Mutations in a nanobody designed against a hydroxylase domain

A tyrosine set in a loop, just beyond two consecutive prolines, marks the site examined here on an aspartyl/asparaginyl/proline hydroxylase domain-containing protein. The binder was a 123-residue nanobody with three binding loops, CDR1 to CDR3. All structures and outcomes below were computed, and none was measured.

Target sequence: MKRSDVNYLYEWASRTDFPLRRAPTAVGYSNKDIHFCWLKAIYRNGAIGGVRKSVVADEKAQQILDQEEVIFATVSVFDAGTQLNPHRDPPVYGKKYRRIQIPLYIPSDECYMVWEGKKVFWKEGEPQVYDVMDHIHEGYNLSNDIMMFLFVDIEKRDDNSNLQ

Starting nanobody: QVQLQESGGGLVQPGGSLRLSCAASGFTDDTIQMNWVRQAPGEGREWVSSIIWDDGDTYYADSVKGRFTIARDNVKNTLYLLMDSLKSDDTAVYYCARIDLDSLAFGGGYGSWGQGTQVTVSS

The two are predicted to dock like this:
């Protein structure tokens, strides 16, 4: 995915209201429920779904998210006091992926990730790419406000890599 | 909602074997995969193994390949982890965890967890 595509998605998402639903939170992963709006999903059989056009009404945003390498996209909202336990992300349907994380709203430096034991801070509109399957990470919102991200998961395709 | 309960942990010598079970109630049609995840003292939770609910395809972390086997019994609605050739590094609390369509939607997290079962490998 090109940097100009990521910048466009940030601008589009920053001016968009997203209908949120509550994700059931598992004990031991997060201390609080997570709210989200899916934009592109993986279906039950592992097939990559289409872009959710009722939410992604902007044609250019649709074209960017409809790229084959995009296997998943969501807007996620984490309440004040949220802690995400240390973990590596699992493979899903055996797929390897990396995450483009686009911060949409970050109220302060009280919002951060711990990546392999080191704090990593986010800035609104400064996307970061994370190999979330390969590295232990944990997340914190210690502010008094929400933090909000657009996540875009890009399938990792390596000519010599077949993880099974 | 979905309720997960692990069992079968215990104390075992290096080189020994254990069979973990996860009894599940209320499995829904939106289950994508079931997983074993472990947490050693002072460490983050580490993915161990997965089984795709529809087709039965299995996946393993490199640290357990060839030693652990994930399986399911659709009649009993039970997930298993067969652990052979156990090492001290396998000492952890082992959790059964479910990925469903909603849990994917918040960034690859697990939607449901059990309470865990302790495995201790010590001579």
């Amino acid at each position: 995915m090109k940097r100009s595509d990521v910048n466009y998605l940030y601008e589009w998402a920053s001016r968009t209201d997203f209908p949120l639903r509550r994700a059931p939170t598992a004990v031991g992963y997060s201390n609080k429920d997570i709210h989200f709006c899916w934009l592109k999903a993986i279906y039950r059989n592992g097939a990559i779904g289409g872009v959710r056009k009722s939410v992604v009404a902007d044609e250019k945003a649709q074209q960017i998210l409809d790229q084959e390498e995009v296997i998943f996209a969501t807007v996620s909202v984490f309440d004040a006091g949220t802690q995400l336990n240390p973990h590596r992300d699992p493979p899903v349907y055996g797929k390897k992926y990396r995450r483009i994380q686009i911060p949409l709203y970050i109220p302060s430096d009280e919002c951060y990730m711990v990546w392999e034991g080191k704090k990593v801070f986010w800035k609104e509109g400064e996307p970061q790419v994370y190999d979330v399957m390969d590295h232990i990470h944990e997340g914190y919102n210690l502010s008094n406000d929400i933090m909000m991200f657009l996540f875009v998961d890009i399938e990792k395709r390596d000519d010599n890599s077949n993880l099974q | 909602q979905v309720q997960l309960q692990e069992s079968g942990g215990g104390l075992v010598q290096p080189g020994g074997s254990l069979r973990l079970s996860c009894a599940a109630s209320g499995f829904t049609d939106d289950t994508i995969q079931m997983n074993w995840v472990r947490q050693a003292p002072g460490e983050g939770r580490e993915w161990v193994s997965s089984i795709i609910w529809d087709d039965g395809d299995t996946y393993y972390a490199d640290s357990v390949k060839g030693r652990f086997t994930i399986a399911r019994d659709n009649v009993k609605n039970t997930l298993y982890l067969l652990m052979d050739s156990l090492k001290s590094d396998d000492t952890a609390v082992y959790y059964c965890a479910r990925i469903d369509l909603d849990s994917l939607a918040f960034g690859g997290g697990y939607g449901s967890w059990g309470q865990g079962t302790q495995v201790t490998v010590s001579s």

Residues are numbered sequentially along each chain, not by an antibody convention. All mutations were in the binder, and each variant was built on and compared with the best design so far, termed the reference.

The first variant carried Asp29→Glu + Ile52→Asn + Leu101→Val, in CDR1, CDR2 and CDR3 respectively. The original residues had no assignable contacts because the starting design could not be placed reliably. The variant was predicted to outperform it and became the reference. Binder Asn52 lay against target Tyr93 and Val101 against target Arg44, which Glu29 grazed. No single mutation could be credited.

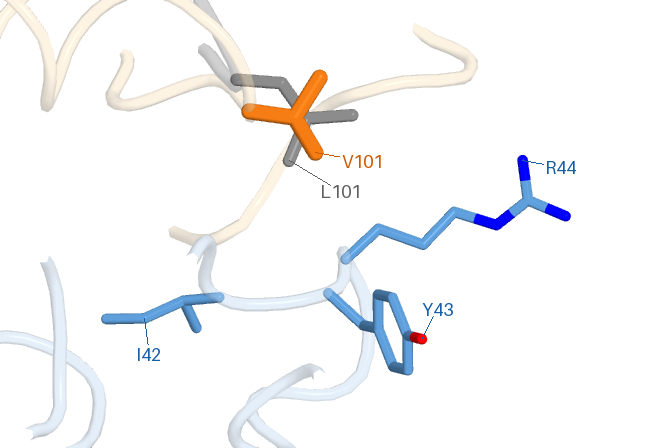
Leu101→Val beside target Ile42, Tyr43 and Arg44, with the old side chain gray, the new one orange and target residues blue. Each close-up shows one of several predicted models, with close polar atoms joined by dashes; the discussion ignores those that don't recur across predictions.

Tyr110→Val replaced a CDR3 ring that rested on target Pro90. In predicted binding, the variant stood far below the reference. It had no dependable placement on the target. Aromatic rings stack well on proline, and valine probably could not supply that broad surface.

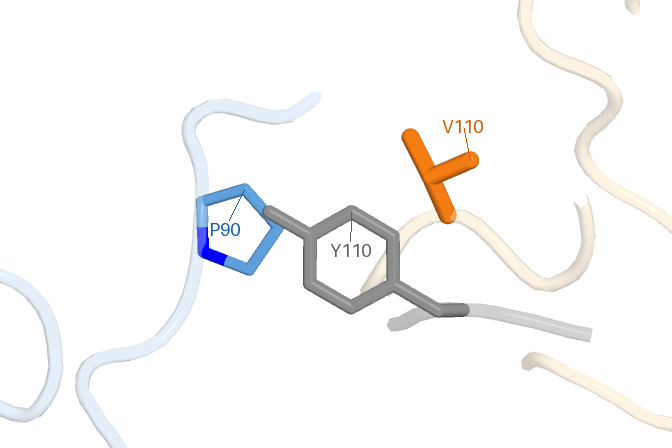
Tyr110→Val with target Pro90.

Asp30→Asn + Trp53→Ile + Phe106→Tyr + Gly111→Ala came next. Binder Asp30 and Trp53 had brushed target Arg44 and Tyr93 respectively, and Gly111 had no steady partner. Phe106 had contacted target Ala23, Tyr29 and Ile34, with a backbone hydrogen bond to Tyr29. The computed effect on binding was favorable, and all four were kept. Asn30 and Ile53 stayed peripheral, Tyr106 retained Ala23 and Ile34, and Ala111 skimmed target Thr25 and Val27. Binder Ile32 gained packing against Arg44, which may have helped, although no mutation was isolated.

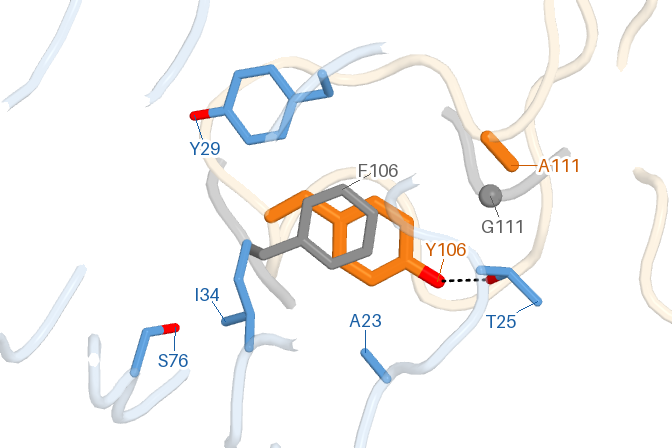
Phe106→Tyr + Gly111→Ala among target Ala23, Thr25, Tyr29, Ile34 and Ser76.

Asn52→Ala removed the CDR2 amide lying against target Tyr93. This was estimated to diminish binding greatly. Alanine still contacted Tyr93 and binder Trp113 gained target Tyr29, but binder Asp54 lost its backbone hydrogen bond to Tyr93, and Glu29 lost a salt bridge with target Arg44. Asparagine may therefore have helped to shape CDR2.

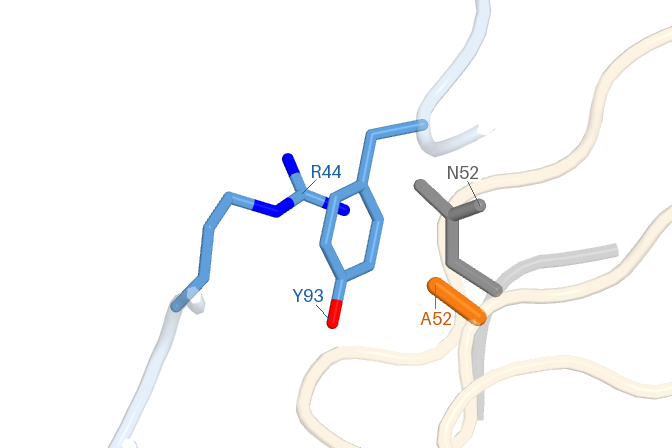
Asn52→Ala with target Arg44 and Tyr93.

Gln33→Ala + Asn52→Ile + Ile99→Thr altered three residues facing one target loop. Gln33, in CDR1, had hydrogen-bonded to the backbone of target Pro91 and Tyr93, while Asn52 met Tyr93 and CDR3 Ile99 met Pro90. Predicted binding was far worse than that of the reference. No reliable complex emerged, and this variant alone could not show which mutation was responsible.

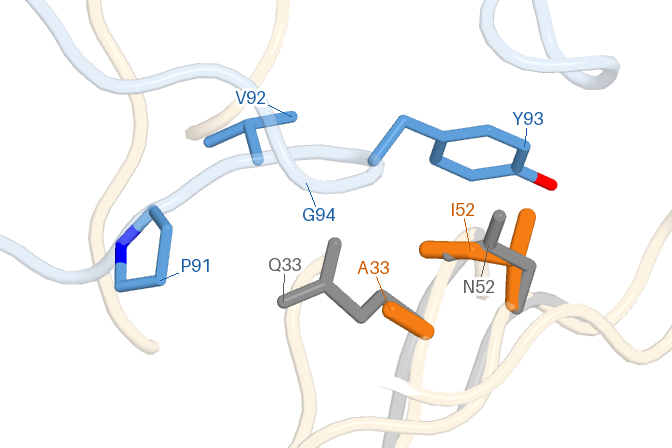
Asn52→Ile + Gln33→Ala, overlaid on the earlier design's pose, with target Pro91, Val92, Tyr93 and Gly94.

Glu29→Phe exchanged the CDR1 acid paired with target Arg44 for an aromatic ring. The binder carrying it was predicted to outperform the reference and replaced it. Phe29 lay against Arg44 and formed a backbone hydrogen bond to it, suggesting that this arginine was better served by a ring than by an opposite charge. Elsewhere, binder Trp113 gained target Val27, and Gly107 switched its backbone hydrogen bond from target Arg99 to Tyr29.

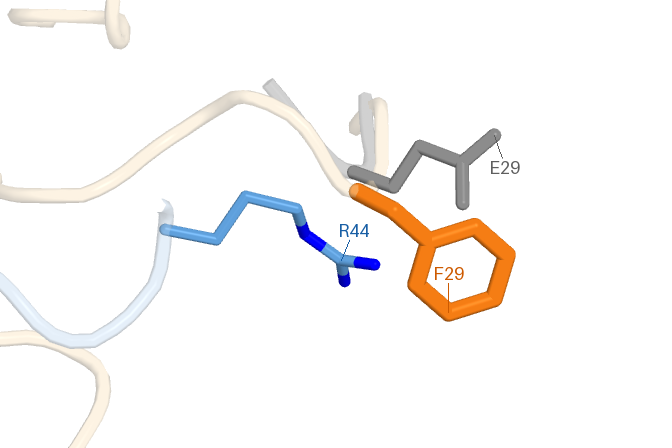
Glu29→Phe with target Arg44.

Asn30→Glu + Asn52→Val + Tyr106→Met + Gly108→Ile spanned all three loops. Asn30 had grazed target Arg44, Asn52 had contacted Tyr93, and Tyr106 had contacted Ala23; both Tyr106 and Gly108 had backbone hydrogen bonds to target Tyr29. The set ranked far below the reference in modelled binding. Met106 reached target Ala23, Ile34, Phe36 and Ser76, Ile108 met Tyr29, and Glu30 and Val52 kept their predecessors' partners. However, binder Phe29 and Ile32 lost their packing against Arg44, and Ile32 a backbone hydrogen bond to Tyr93. These CDR1 losses possibly outweighed the CDR3 gains.

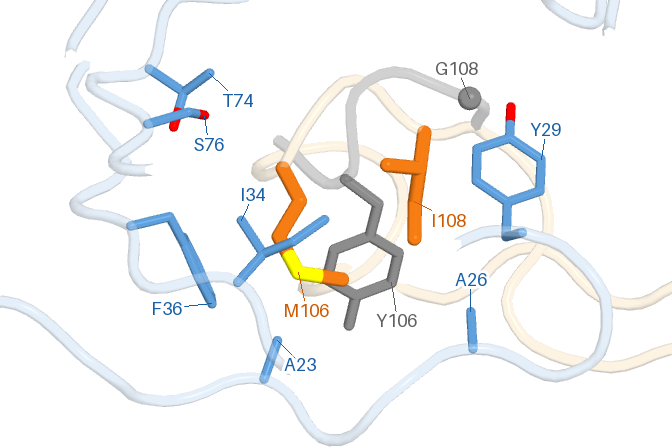
Tyr106→Met + Gly108→Ile among target Ala23, Tyr29, Ile34, Phe36 and Ser76.

Gln33→Val removed the amide bonded to the backbone of target Pro91 and Tyr93. The predicted effect on binding was strongly unfavorable. Valine scarcely reached Tyr93, binder Ile32 and Asp54 lost their backbone hydrogen bonds to it, and framework Arg45 left target Gly28, although Asp54 gained target Arg44. Glutamine's reach and polar tip probably held this loop in register with the binder.

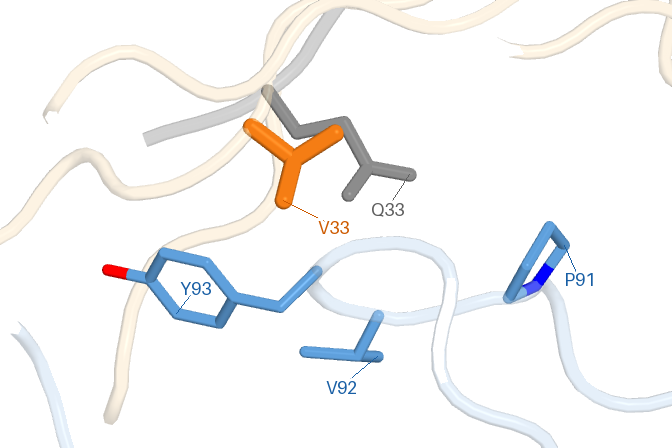
Gln33→Val with target Pro91, Val92 and Tyr93.

Asn52→Glu + Asp54→His + Tyr59→Leu + Gly108→Val changed three CDR2 residues gathered around target Tyr93, with Asp54 also touching target Asn45 and Tyr59 touching Gly94. It also replaced a CDR3 glycine bonded to target Tyr29. The mutations were estimated to weaken binding sharply. The binder could no longer be positioned with confidence, so no contacts were available to explain the result.

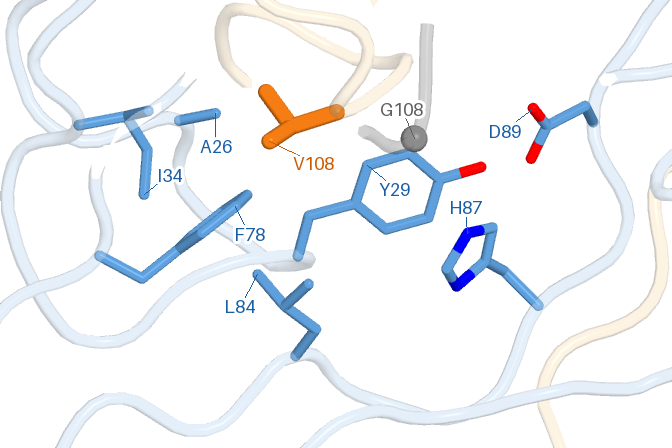
Gly108→Val among target Ala26, Tyr29, Ile34, Phe78, Leu84, His87 and Asp89.

Gly107→Glu added a side chain where CDR3 made backbone hydrogen bonds to target Tyr29 and His87. Expected binding was on par with that of the reference, which was retained. Glu107 settled against target Leu84 and His87, while binder Ala105 lost its backbone bond to target Ser76, and Tyr106 and Gly108 lost theirs to Tyr29. The gains and losses may have cancelled.

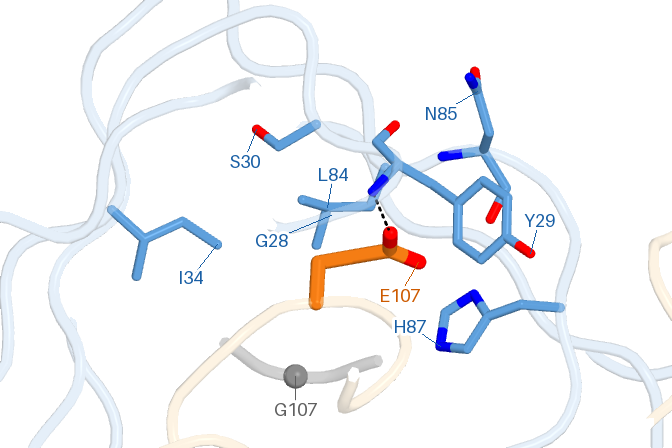
Gly107→Glu near target Tyr29, Ile34, Leu84 and His87.

Leu104→Asp put a charge where CDR3 nestled among target Phe72, Val92 and Tyr97 and made a backbone hydrogen bond to target Arg99. This binder was predicted to underperform the reference by a wide margin. Asp104 kept Phe72 and formed a salt bridge with Arg99, but sat near the negative charge of target Asp153. Binder Ala105 also lost target Phe72 and Thr74. Repulsion and lost hydrophobic packing likely cost more than the salt bridge returned.

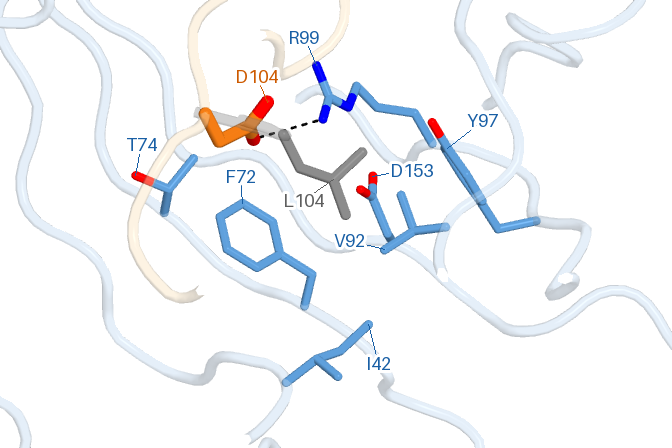
Leu104→Asp among target Phe72, Val92, Tyr97, Arg99 and Asp153.

Gln33→Ala, now made alone, truncated the side chain bonded to the backbone of target Pro91 and Tyr93. Its computed standing was far below the reference. No trustworthy pose was found. Together with the valine result, this suggested that a short nonpolar side chain could not replace glutamine's hydrogen bonds.

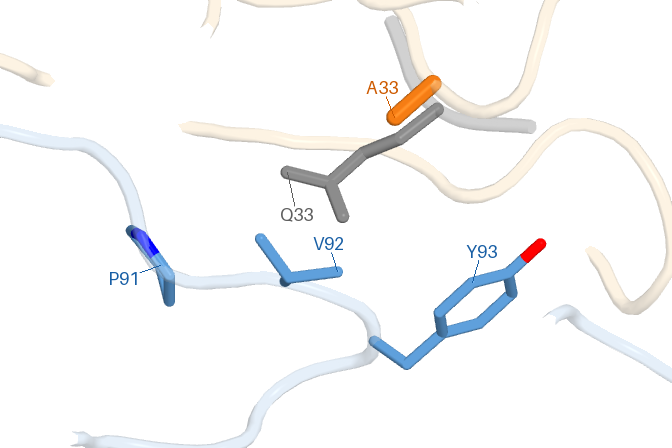
Gln33→Ala with target Pro91, Val92 and Tyr93.

Ile99→Thr, also made alone, placed a smaller, more polar residue where CDR3 touched target Pro90. The modelled effect on binding was favorable, and the variant became the reference. Thr99 had no persistent target contact. Binder Tyr106 gained target Ile34, but Tyr106 and Gly107 lost their backbone bonds to target Tyr29, and Gly107 also its bond to His87. These contacts did not readily explain the improvement, which had been hidden when the mutation accompanied Gln33→Ala + Asn52→Ile in an earlier background.

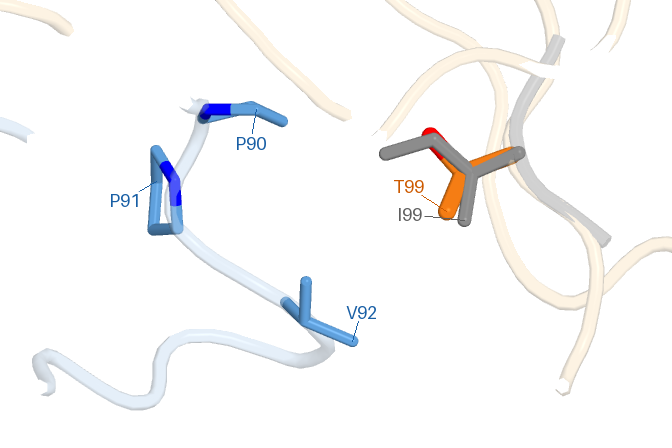
Ile99→Thr with target Pro90, Pro91 and Val92.

Ala105→Met enlarged a CDR3 residue seated against target Phe36, Phe72 and Thr74, with a backbone hydrogen bond to Ser76. The change was estimated to reduce binding greatly. Met105 contacted target Phe36 and Trp38, and its backbone bond moved to Thr74. Although binder Tyr106 and Gly107 gained contacts, Val101 lost target Ile42 and Tyr43, and Leu104 lost Phe72. The longer side chain probably displaced the loop.

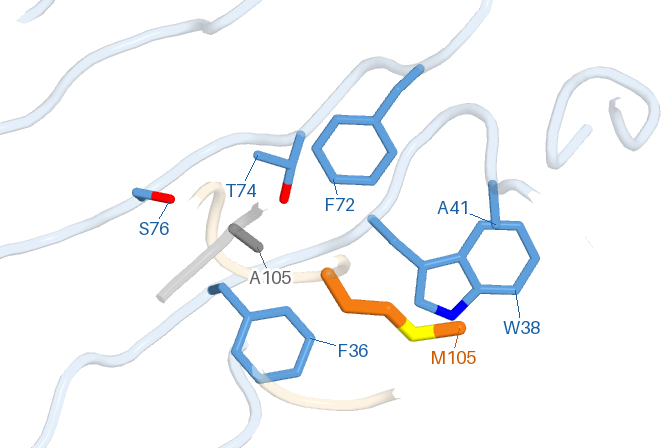
Ala105→Met among target Phe36, Trp38, Ala41, Phe72, Thr74 and Ser76.

Asn52→Gln lengthened the side chain next to target Tyr93 by one methylene group. Predicted binding was much worse than that of the reference. Gln52 still contacted Tyr93, but binder Asp54 lost its backbone hydrogen bond there, as it had with alanine. The position thus appeared to depend on asparagine's length as well as its amide.

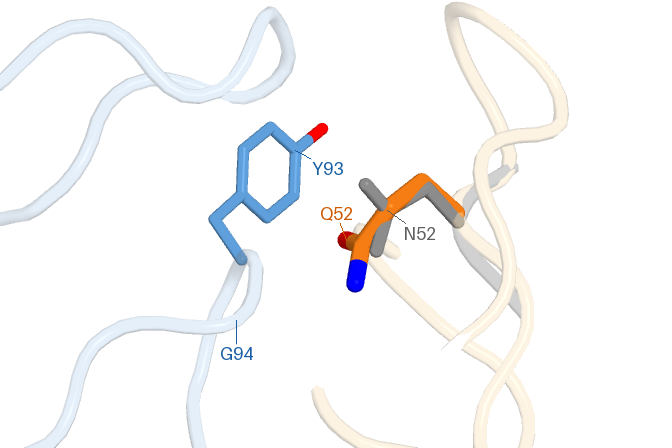
Asn52→Gln with target Tyr93 and Gly94.

The best design overall carried Asp29→Phe + Asp30→Asn + Ile52→Asn + Trp53→Ile + Ile99→Thr + Leu101→Val + Phe106→Tyr + Gly111→Ala. It was predicted to bind far better than the starting nanobody, and its interface was modelled with confidence.

Final nanobody: QVQLQESGGGLVQPGGSLRLSCAASGFTFNTIQMNWVRQAPGEGREWVSSINIDDGDTYYADSVKGRFTIARDNVKNTLYLLMDSLKSDDTAVYYCARTDVDSLAYGGGYASWGQGTQVTVSS

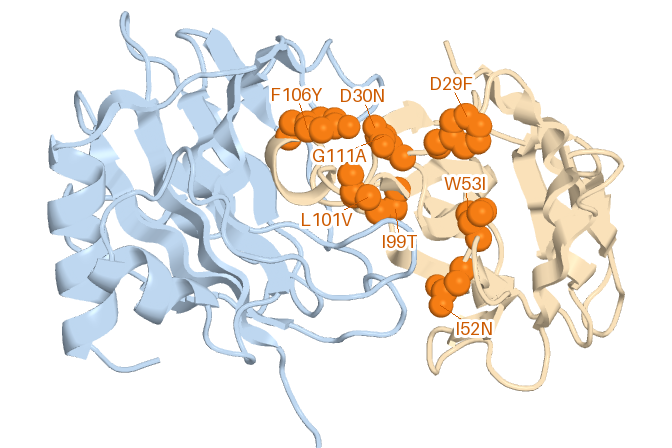
The whole final complex, with the target pale blue, the binder pale orange and side chains that differ from the start as orange spheres.

The predictions favored a binder that surrounded the target loop from Pro90 to Gly94. Binder Gln33 hydrogen-bonded to its backbone, Asn52, Asp54 and Tyr59 gathered around target Tyr93, and the rings of Tyr110 and framework Trp47 covered Pro90. Target Arg44 was better matched by phenylalanine than by glutamate at binder position 29, with Ile32 alongside. In CDR3, the predictions favored threonine over isoleucine at 99, a hydrophobic leucine at 104 and a small alanine at 105 against target Phe72, with Tyr106 covering target Ala23, Ile34 and Phe36. Position 107 tolerated glutamate without benefit. The changes to avoid, by the same predictions, were a short nonpolar residue at binder position 33, replacement of Asn52 even by glutamine, an acid at 104, added bulk at 105 and loss of the ring at 110.